Interviewer: The target is the phage gp6-like head-tail connector protein, with this sequence: MKVSELTVAELASYCRIAEPTPEDLSFLSQALAATKAYIKSYTGLNDESVDKHDDFVIVVYILVQDMYDNRAMYIDSHIVPNATVETILGMHSVNLL

The starting minibinder is: SEVREVELKSGLVVVFYLPEEGEDEVEASFLFPKIFLPELEEIIREAVRKVEKVLRRELGRKVRVKRAEVNLKPGSIFGKVNLRLELEEN

A model of the two together, with the target as the first chain:
Amino acid sequence: MKVSELTVAELASYCRIAEPTPEDLSFLSQALAATKAYIKSYTGLNDESVDKHDDFVIVVYILVQDMYDNRAMYIDSHIVPNATVETILGMHSVNLL
Amino acid sequence: SEVREVELKSGLVVVFYLPEEGEDEVEASFLFPKIFLPELEEIIREAVRKVEKVLRRELGRKVRVKRAEVNLKPGSIFGKVNLRLELEEN
């Protein structure tokens, strides 16, 4: 299976969403797009080259599921982030690249 | 209201809902990898232009975005941009 062949429906199934709402589907669509962009930027590969690595499909599943499971952290900026969010923000400083 | 998606040059997906009759605001959003922060302003400007284009096509009338309020929500590897777009009739 290739990264380019992944669908939102397959991601909803992986995330164990029995009856996805329109909001769920929109979130997964956005998460899939952001994850593909992340992989390309991280690796320097184009879409064709990304598709040559079947194990990138696993990376997409992991990252999208994590974003979905933690979707509440993308709430209104007036709400103070919890300790997990603050730890994660510290981990992705300039030294993560 | 009806959901719409538009794809940016970066491959990111903007989601927004068509405004109901009489509404003059649209909320739009996209998720992005934080490594795109240096380009984020250009990405937001593209998002606004593309949403505006879809609105003109879908609403059957001359609308434009006169103001965009931007809210950035942090995350670990990814962030979220929320846009509140004020519309005006041309």

Designer: All structures and binding changes here are computed predictions, not laboratory measurements.

Interviewer: Does F30Y+F78I in the binder tend to improve or spoil binding?

Designer: It is predicted to spoil it, so the starting design remains the reference. Binder F78, on strand 5, packs against target A34, T35, Y38, L63 and M67, whereas isoleucine reaches only M67. Binder position 30 grazes target Q30 either way. The pose shifts, and binder L31 loses target M67 and Y74. Losing the ring at 78 is the likelier cause, though neither substitution is tested alone.

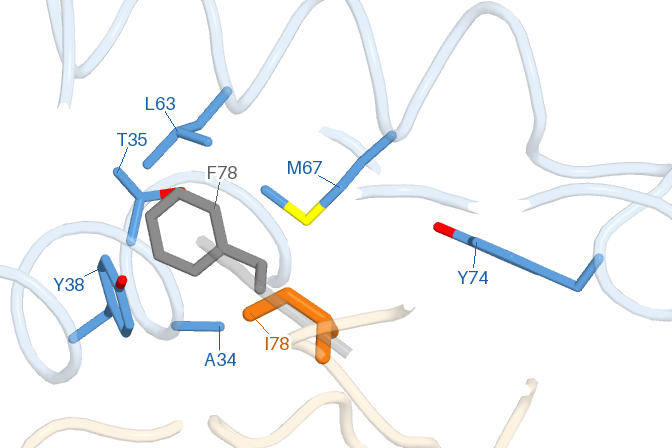
F78I with target A34, T35, Y38, L63, M67 and Y74, showing the old side chain in gray, the new in orange and target residues in blue. In every panel, a dashed line is a polar contact in that particular model; only those that persist from model to model count as bonds in the text.

Interviewer: What's the binding verdict on K34Q?

Designer: Favorable: stronger predicted binding, and this becomes the reference. Neither lysine nor glutamine at this site in binder helix 1 makes a lasting target contact, and binder K73 loses a hydrogen bond to the backbone of target I75. The contacts don't explain the gain.

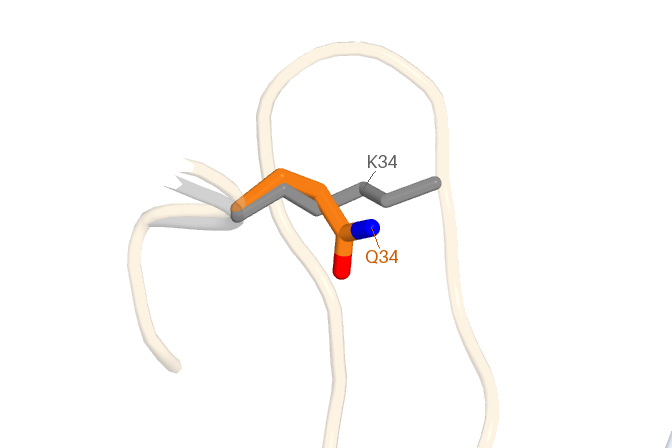
K34Q, with the old binder laid onto the new pose and no target residue close enough to draw.

Interviewer: Is S10R+E41Q deleterious to binding?

Designer: No, it is predicted to be neutral, and the reference stays. Binder loop position 10 only brushes target A37, as serine or arginine, and position 41 in helix 1 has no stable contact before or after.

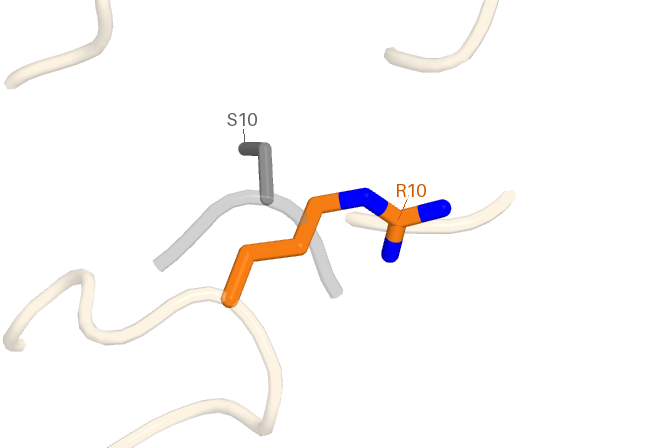
S10R, with no target residue near enough to show.

Interviewer: State whether G11F+P33V+I35N is favorable or unfavorable for binding.

Designer: Strongly unfavorable in the prediction, so it is dropped. In the reference, binder P33 rests against target A34, A37 and Y38, binder I35 also meets that tyrosine, and binder G11 skims target A33. The variant has no reliable pose. Disturbed nonpolar packing or crowding at position 11 could be responsible, but the effects can't be separated.

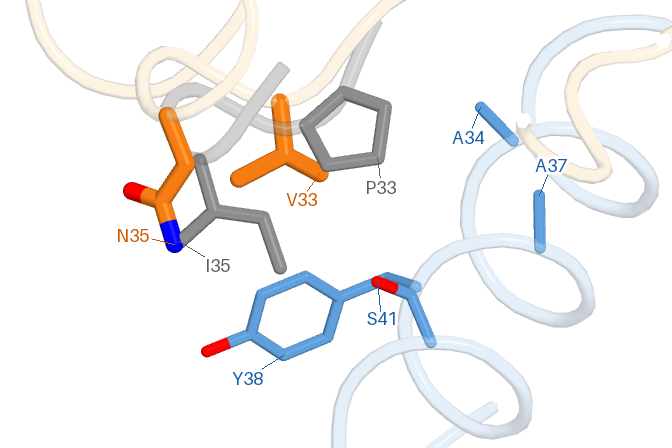
P33V and I35N with target A34, A37, Y38 and S41.

Interviewer: Could you tell me whether I35M+K80M tends to improve or spoil binding?

Designer: It is expected to improve it, and both substitutions carry forward. The pose shifts, and binder M35 in helix 1 reaches target S41 as well as Y38. On strand 5, binder M80 still lies against target Y74, though it gives up the lysine's hydrogen bond to that residue's backbone. Flexible, nonpolar methionines may suit these tyrosines, but neither can take the credit alone.

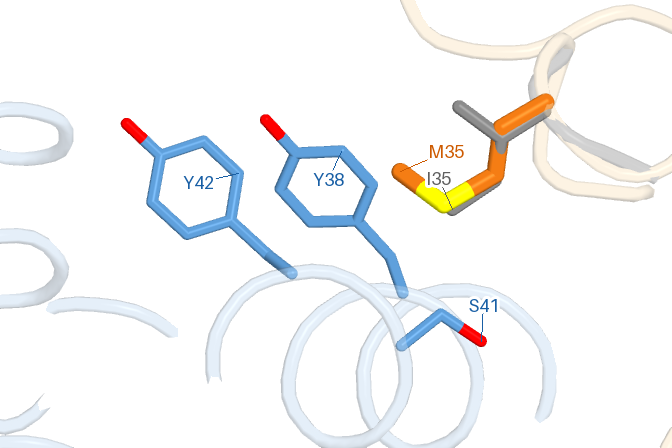
I35M with target Y38, S41 and Y42, the old binder laid onto the new pose.

Interviewer: What's the verdict on S10D+L31E?

Designer: Unfavorable: much weaker predicted binding, so the reference holds. Binder L31, on strand 3, sits against target F27, Q30, A31 and Y74. Glutamate keeps most of those neighbors, trading Y74 for M67, while binder position 10 still just grazes target A37. The likely cost is a charge in a largely nonpolar patch, where touching the target would not repay the loss of water around it.

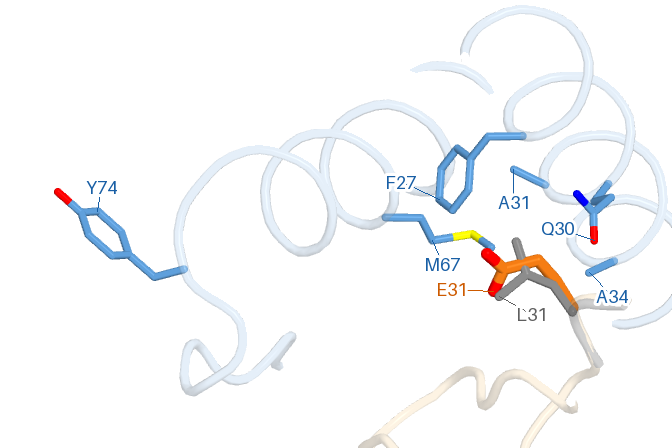
L31E with target F27, Q30, A31, A34, M67 and Y74.

Interviewer: Is S10W+F78Y deleterious to binding?

Designer: Yes, it is predicted to be severely deleterious, and it is discarded. The variant can't be placed with confidence. In the reference, binder F78 nestles among target A34, T35, Y38, L63 and M67, where an added hydroxyl may find neither room nor a partner. The bulky tryptophan in the binder loop near target A37 could also contribute.

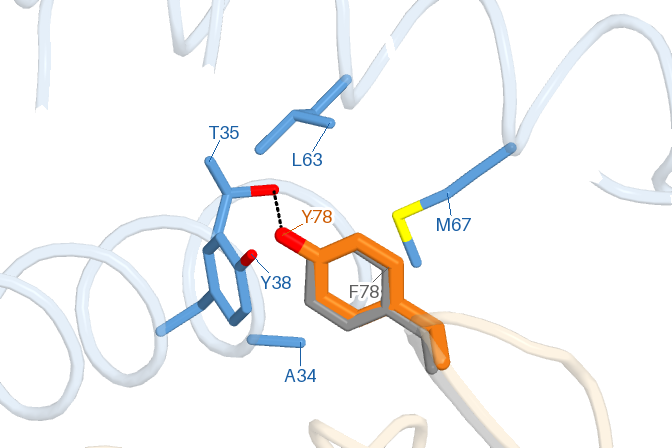
F78Y with target A34, T35, Y38, L63 and M67.

Interviewer: Is M35K+M80F favorable or unfavorable?

Designer: Neither; it looks neutral in the prediction, so both methionines stay. Binder K35 gives up packing with target Y38 and only brushes S41 and Y42, while binder F80 keeps the contact with target Y74. Both positions may be tolerant, or a loss at one may offset a gain at the other.

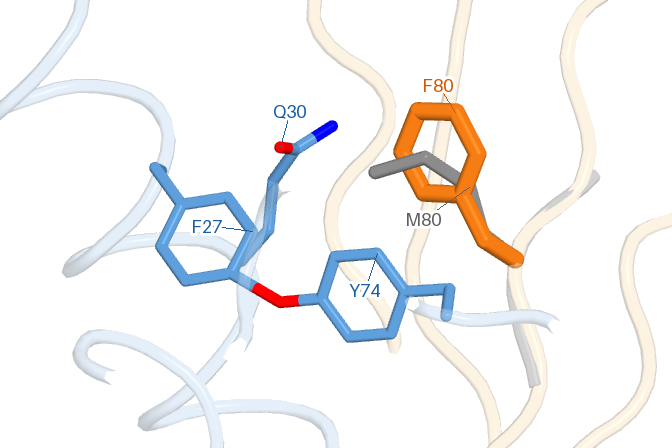
M80F with target F27, Q30 and Y74.

Interviewer: Does L31W+M35W+G75W tend to improve or spoil binding?

Designer: It is predicted to spoil it badly and isn't kept. Binder W31 loses target A31 and Y74 while gaining M67, and binder W35 adds target Y42. Binder loop position 75, which only skimmed target Y74, now packs against M67, N70, Y74 and I79 and hydrogen bonds to the Y74 backbone. Added contact evidently needn't mean a better fit. The large rings may crowd the interface, though the contacts don't establish that.

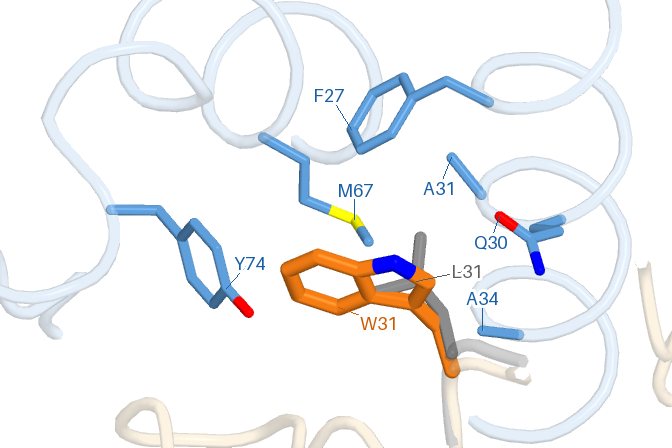
L31W with target F27, Q30, A31, A34, M67 and Y74.

Interviewer: What's the binding verdict on V15Q+L31E+M80I?

Designer: Unfavorable: far weaker modelled binding, leaving the reference unchanged. There, binder V15 on strand 2 meets target S26 and Q30, binder L31 covers the patch around target F27, and binder M80 meets target Y74. No dependable pose emerges for the variant. Both trials containing L31E fare badly, which fits a need for a nonpolar side chain there, although neither isolates it.

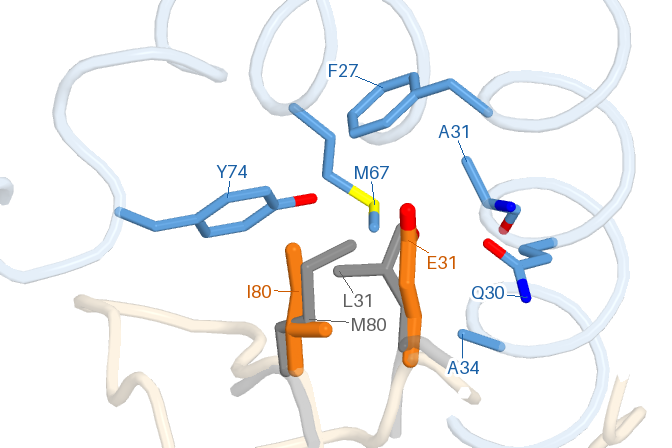
L31E and M80I with target F27, Q30, A31, A34, M67 and Y74.

Interviewer: Is S10N+E27M deleterious to binding?

Designer: No; it is predicted to be advantageous, and it becomes the reference. Binder N10 grazes target A37 just as serine does, and position 27 on strand 3 has no persistent contact as either residue. Binder V13 gains packing against target Q30, so the benefit may be indirect, but the substituted residues' own contacts don't account for it.

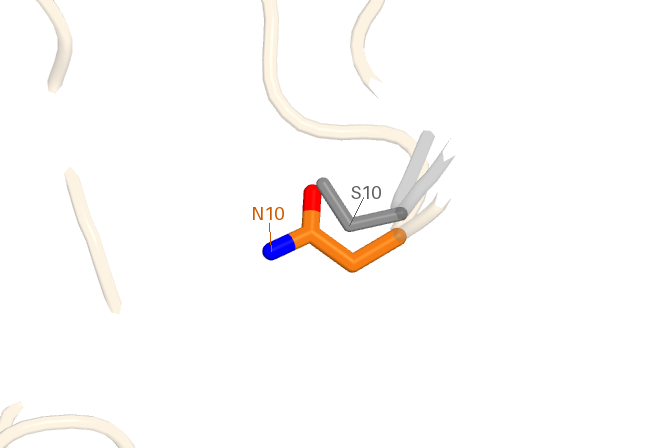
S10N, with no target residue close enough to draw.

Interviewer: State whether P33Y is favorable or unfavorable.

Designer: Very unfavorable, by prediction, so proline stays. Binder P33, on strand 3, lies against target A37 and Y38, and with tyrosine the pose becomes uncertain. This time the effect belongs to a single substitution. The site probably needs a compact side chain, proline's restraint on the backbone, or both.

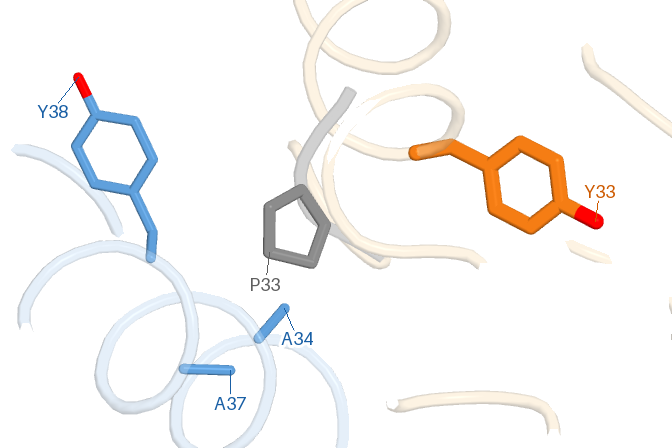
P33Y with target A34, A37 and Y38, the variant laid onto the earlier design's pose.

Interviewer: Would E5A tend to improve or spoil binding?

Designer: It seems to do neither in the prediction, and the reference keeps glutamate. Binder E5, on strand 1, hydrogen bonds to target S29, while alanine makes no lasting contact. That bond appears dispensable, perhaps because water can satisfy the serine about as well.

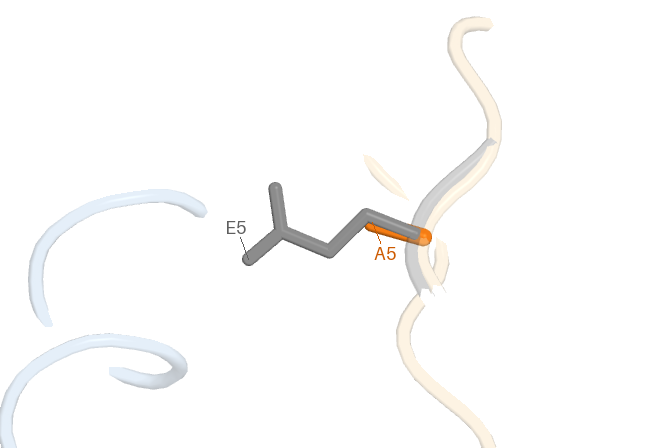
E5A, with the old binder laid onto the new pose and no target residue near enough to show.

Interviewer: What's the verdict on F30Y+F32G?

Designer: Unfavorable: much weaker predicted binding, so it is set aside. Binder F30 and F32, on strand 3, only skim target Q30 and A34 respectively, yet the variant has no trustworthy pose. Such light contacts don't explain the loss. These rings may support the binder's own fold, and glycine in particular tends to destabilize a strand.

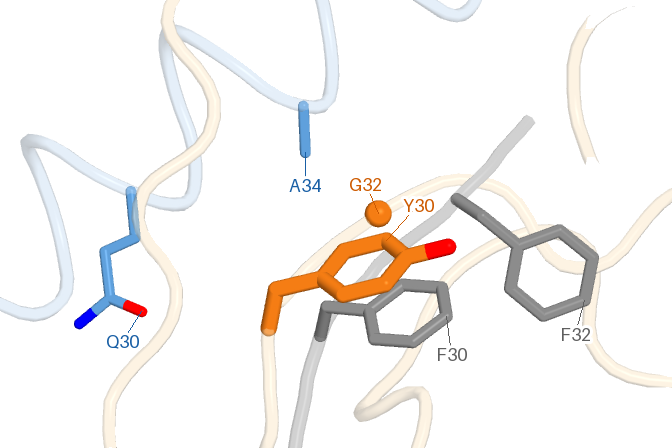
F32G and F30Y with target Q30 and A34.

Interviewer: Is F36L+I77R deleterious to binding?

Designer: Yes, the predicted loss is large, and the reference stands. Binder F36 in helix 1 packs against target A37 and S41, and binder loop residue I77 against target Y38. The variant's placement is too uncertain to give new contacts. A smaller side chain at 36 and a charged one at 77 could each erode the nonpolar cover over this target helix.

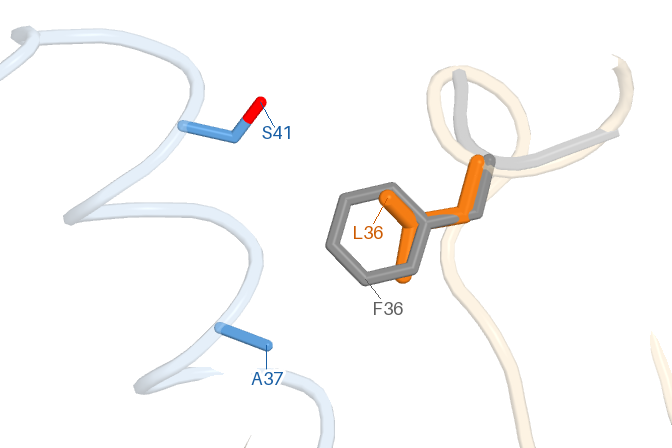
F36L with target A37 and S41, the variant laid onto the earlier design's pose.

Interviewer: Is V70G+K73F+P74E favorable or unfavorable?

Designer: Favorable, as computed, and all three strand 4 substitutions enter the reference. Binder K73 packs against target Y74 alone, while phenylalanine also takes in target M73. Binder E74 newly brushes target T84, and binder position 70 has no steady contact either way. Elsewhere, binder L31 regains target M67 and binder F36 loses target S41. An aromatic ring beside methionine and tyrosine is a plausible source of the gain, but the trial doesn't isolate it.

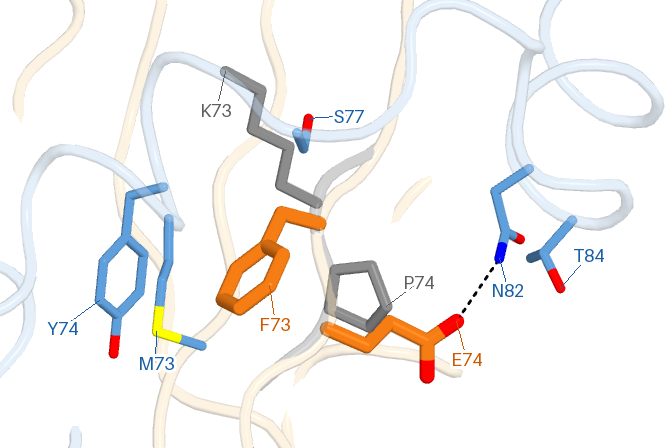
K73F and P74E with target M73, Y74, S77, N82 and T84, the old binder laid onto the new pose.

Interviewer: Does E5N+Y17R+G79I tend to improve or spoil binding?

Designer: It is predicted to spoil it greatly, so it isn't adopted. Binder R17, on strand 2, turns a glancing contact with target E23 into a salt bridge. Binder N5 loses the hydrogen bond to target S29, and binder position 79, on strand 5, loses its faint touch on target Y74. Since E5A looks neutral, the lost bond is an unlikely cause. The contacts leave the drop unexplained, though isoleucine may fit poorly in the fold next to binder F78.

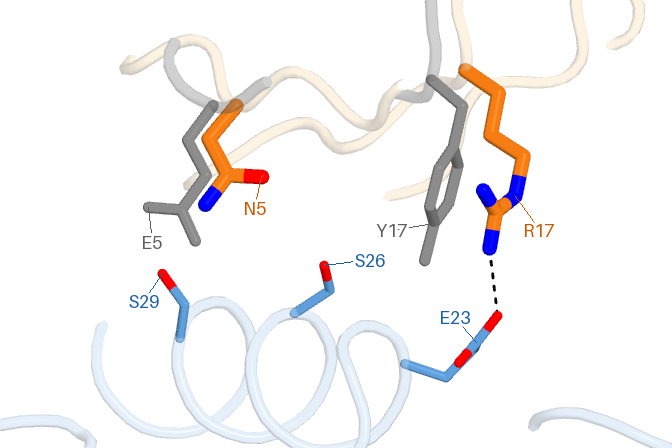
E5N and Y17R with target E23, S26 and S29.

Interviewer: Which design is best overall?

Designer: The one carrying S10N+E27M+K34Q+I35M+V70G+K73F+P74E+K80M. It is predicted to bind far better than the start, with a confidently modelled interface. Its sequence is: SEVREVELKNGLVVVFYLPEEGEDEVMASFLFPQMFLPELEEIIREAVRKVEKVLRRELGRKVRVKRAEGNLFEGSIFGMVNLRLELEEN

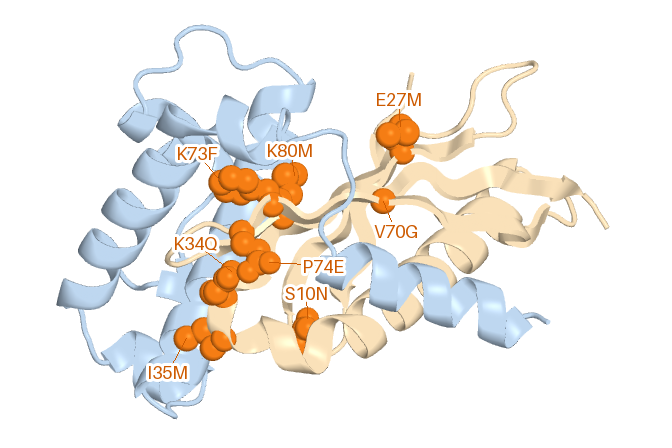
The whole final complex, with the target in pale blue, the binder in pale orange and side chains that differ from the start as orange spheres.

Interviewer: What does this target want from a binder?

Designer: The predictions favor a nonpolar face sized to fit the target's helices. At its center are phenylalanine at binder 78, against target A34, T35, Y38, L63 and M67; leucine at 31, against target F27, Q30, A31, M67 and Y74; and proline at 33, against target A34, A37 and Y38. Of these, only the proline is tested alone.

Around them, the favored design covers target A37 and Y38 with the nonpolar binder residues M35, F36 and I77, and meets target Y74 with binder F73 and M80. Binder S29 hydrogen bonds to target Q30, while the bond from binder E5 looks optional.

The predictions argue against tyrosine at binder 33 and, less directly, against glutamate or tryptophan at 31, a smaller or hydroxyl-bearing side chain at 78, and shrinking 36 while charging 77. They also suggest caution at binder F30, F32 and G79, which hardly meet the target but may hold the binding face in shape.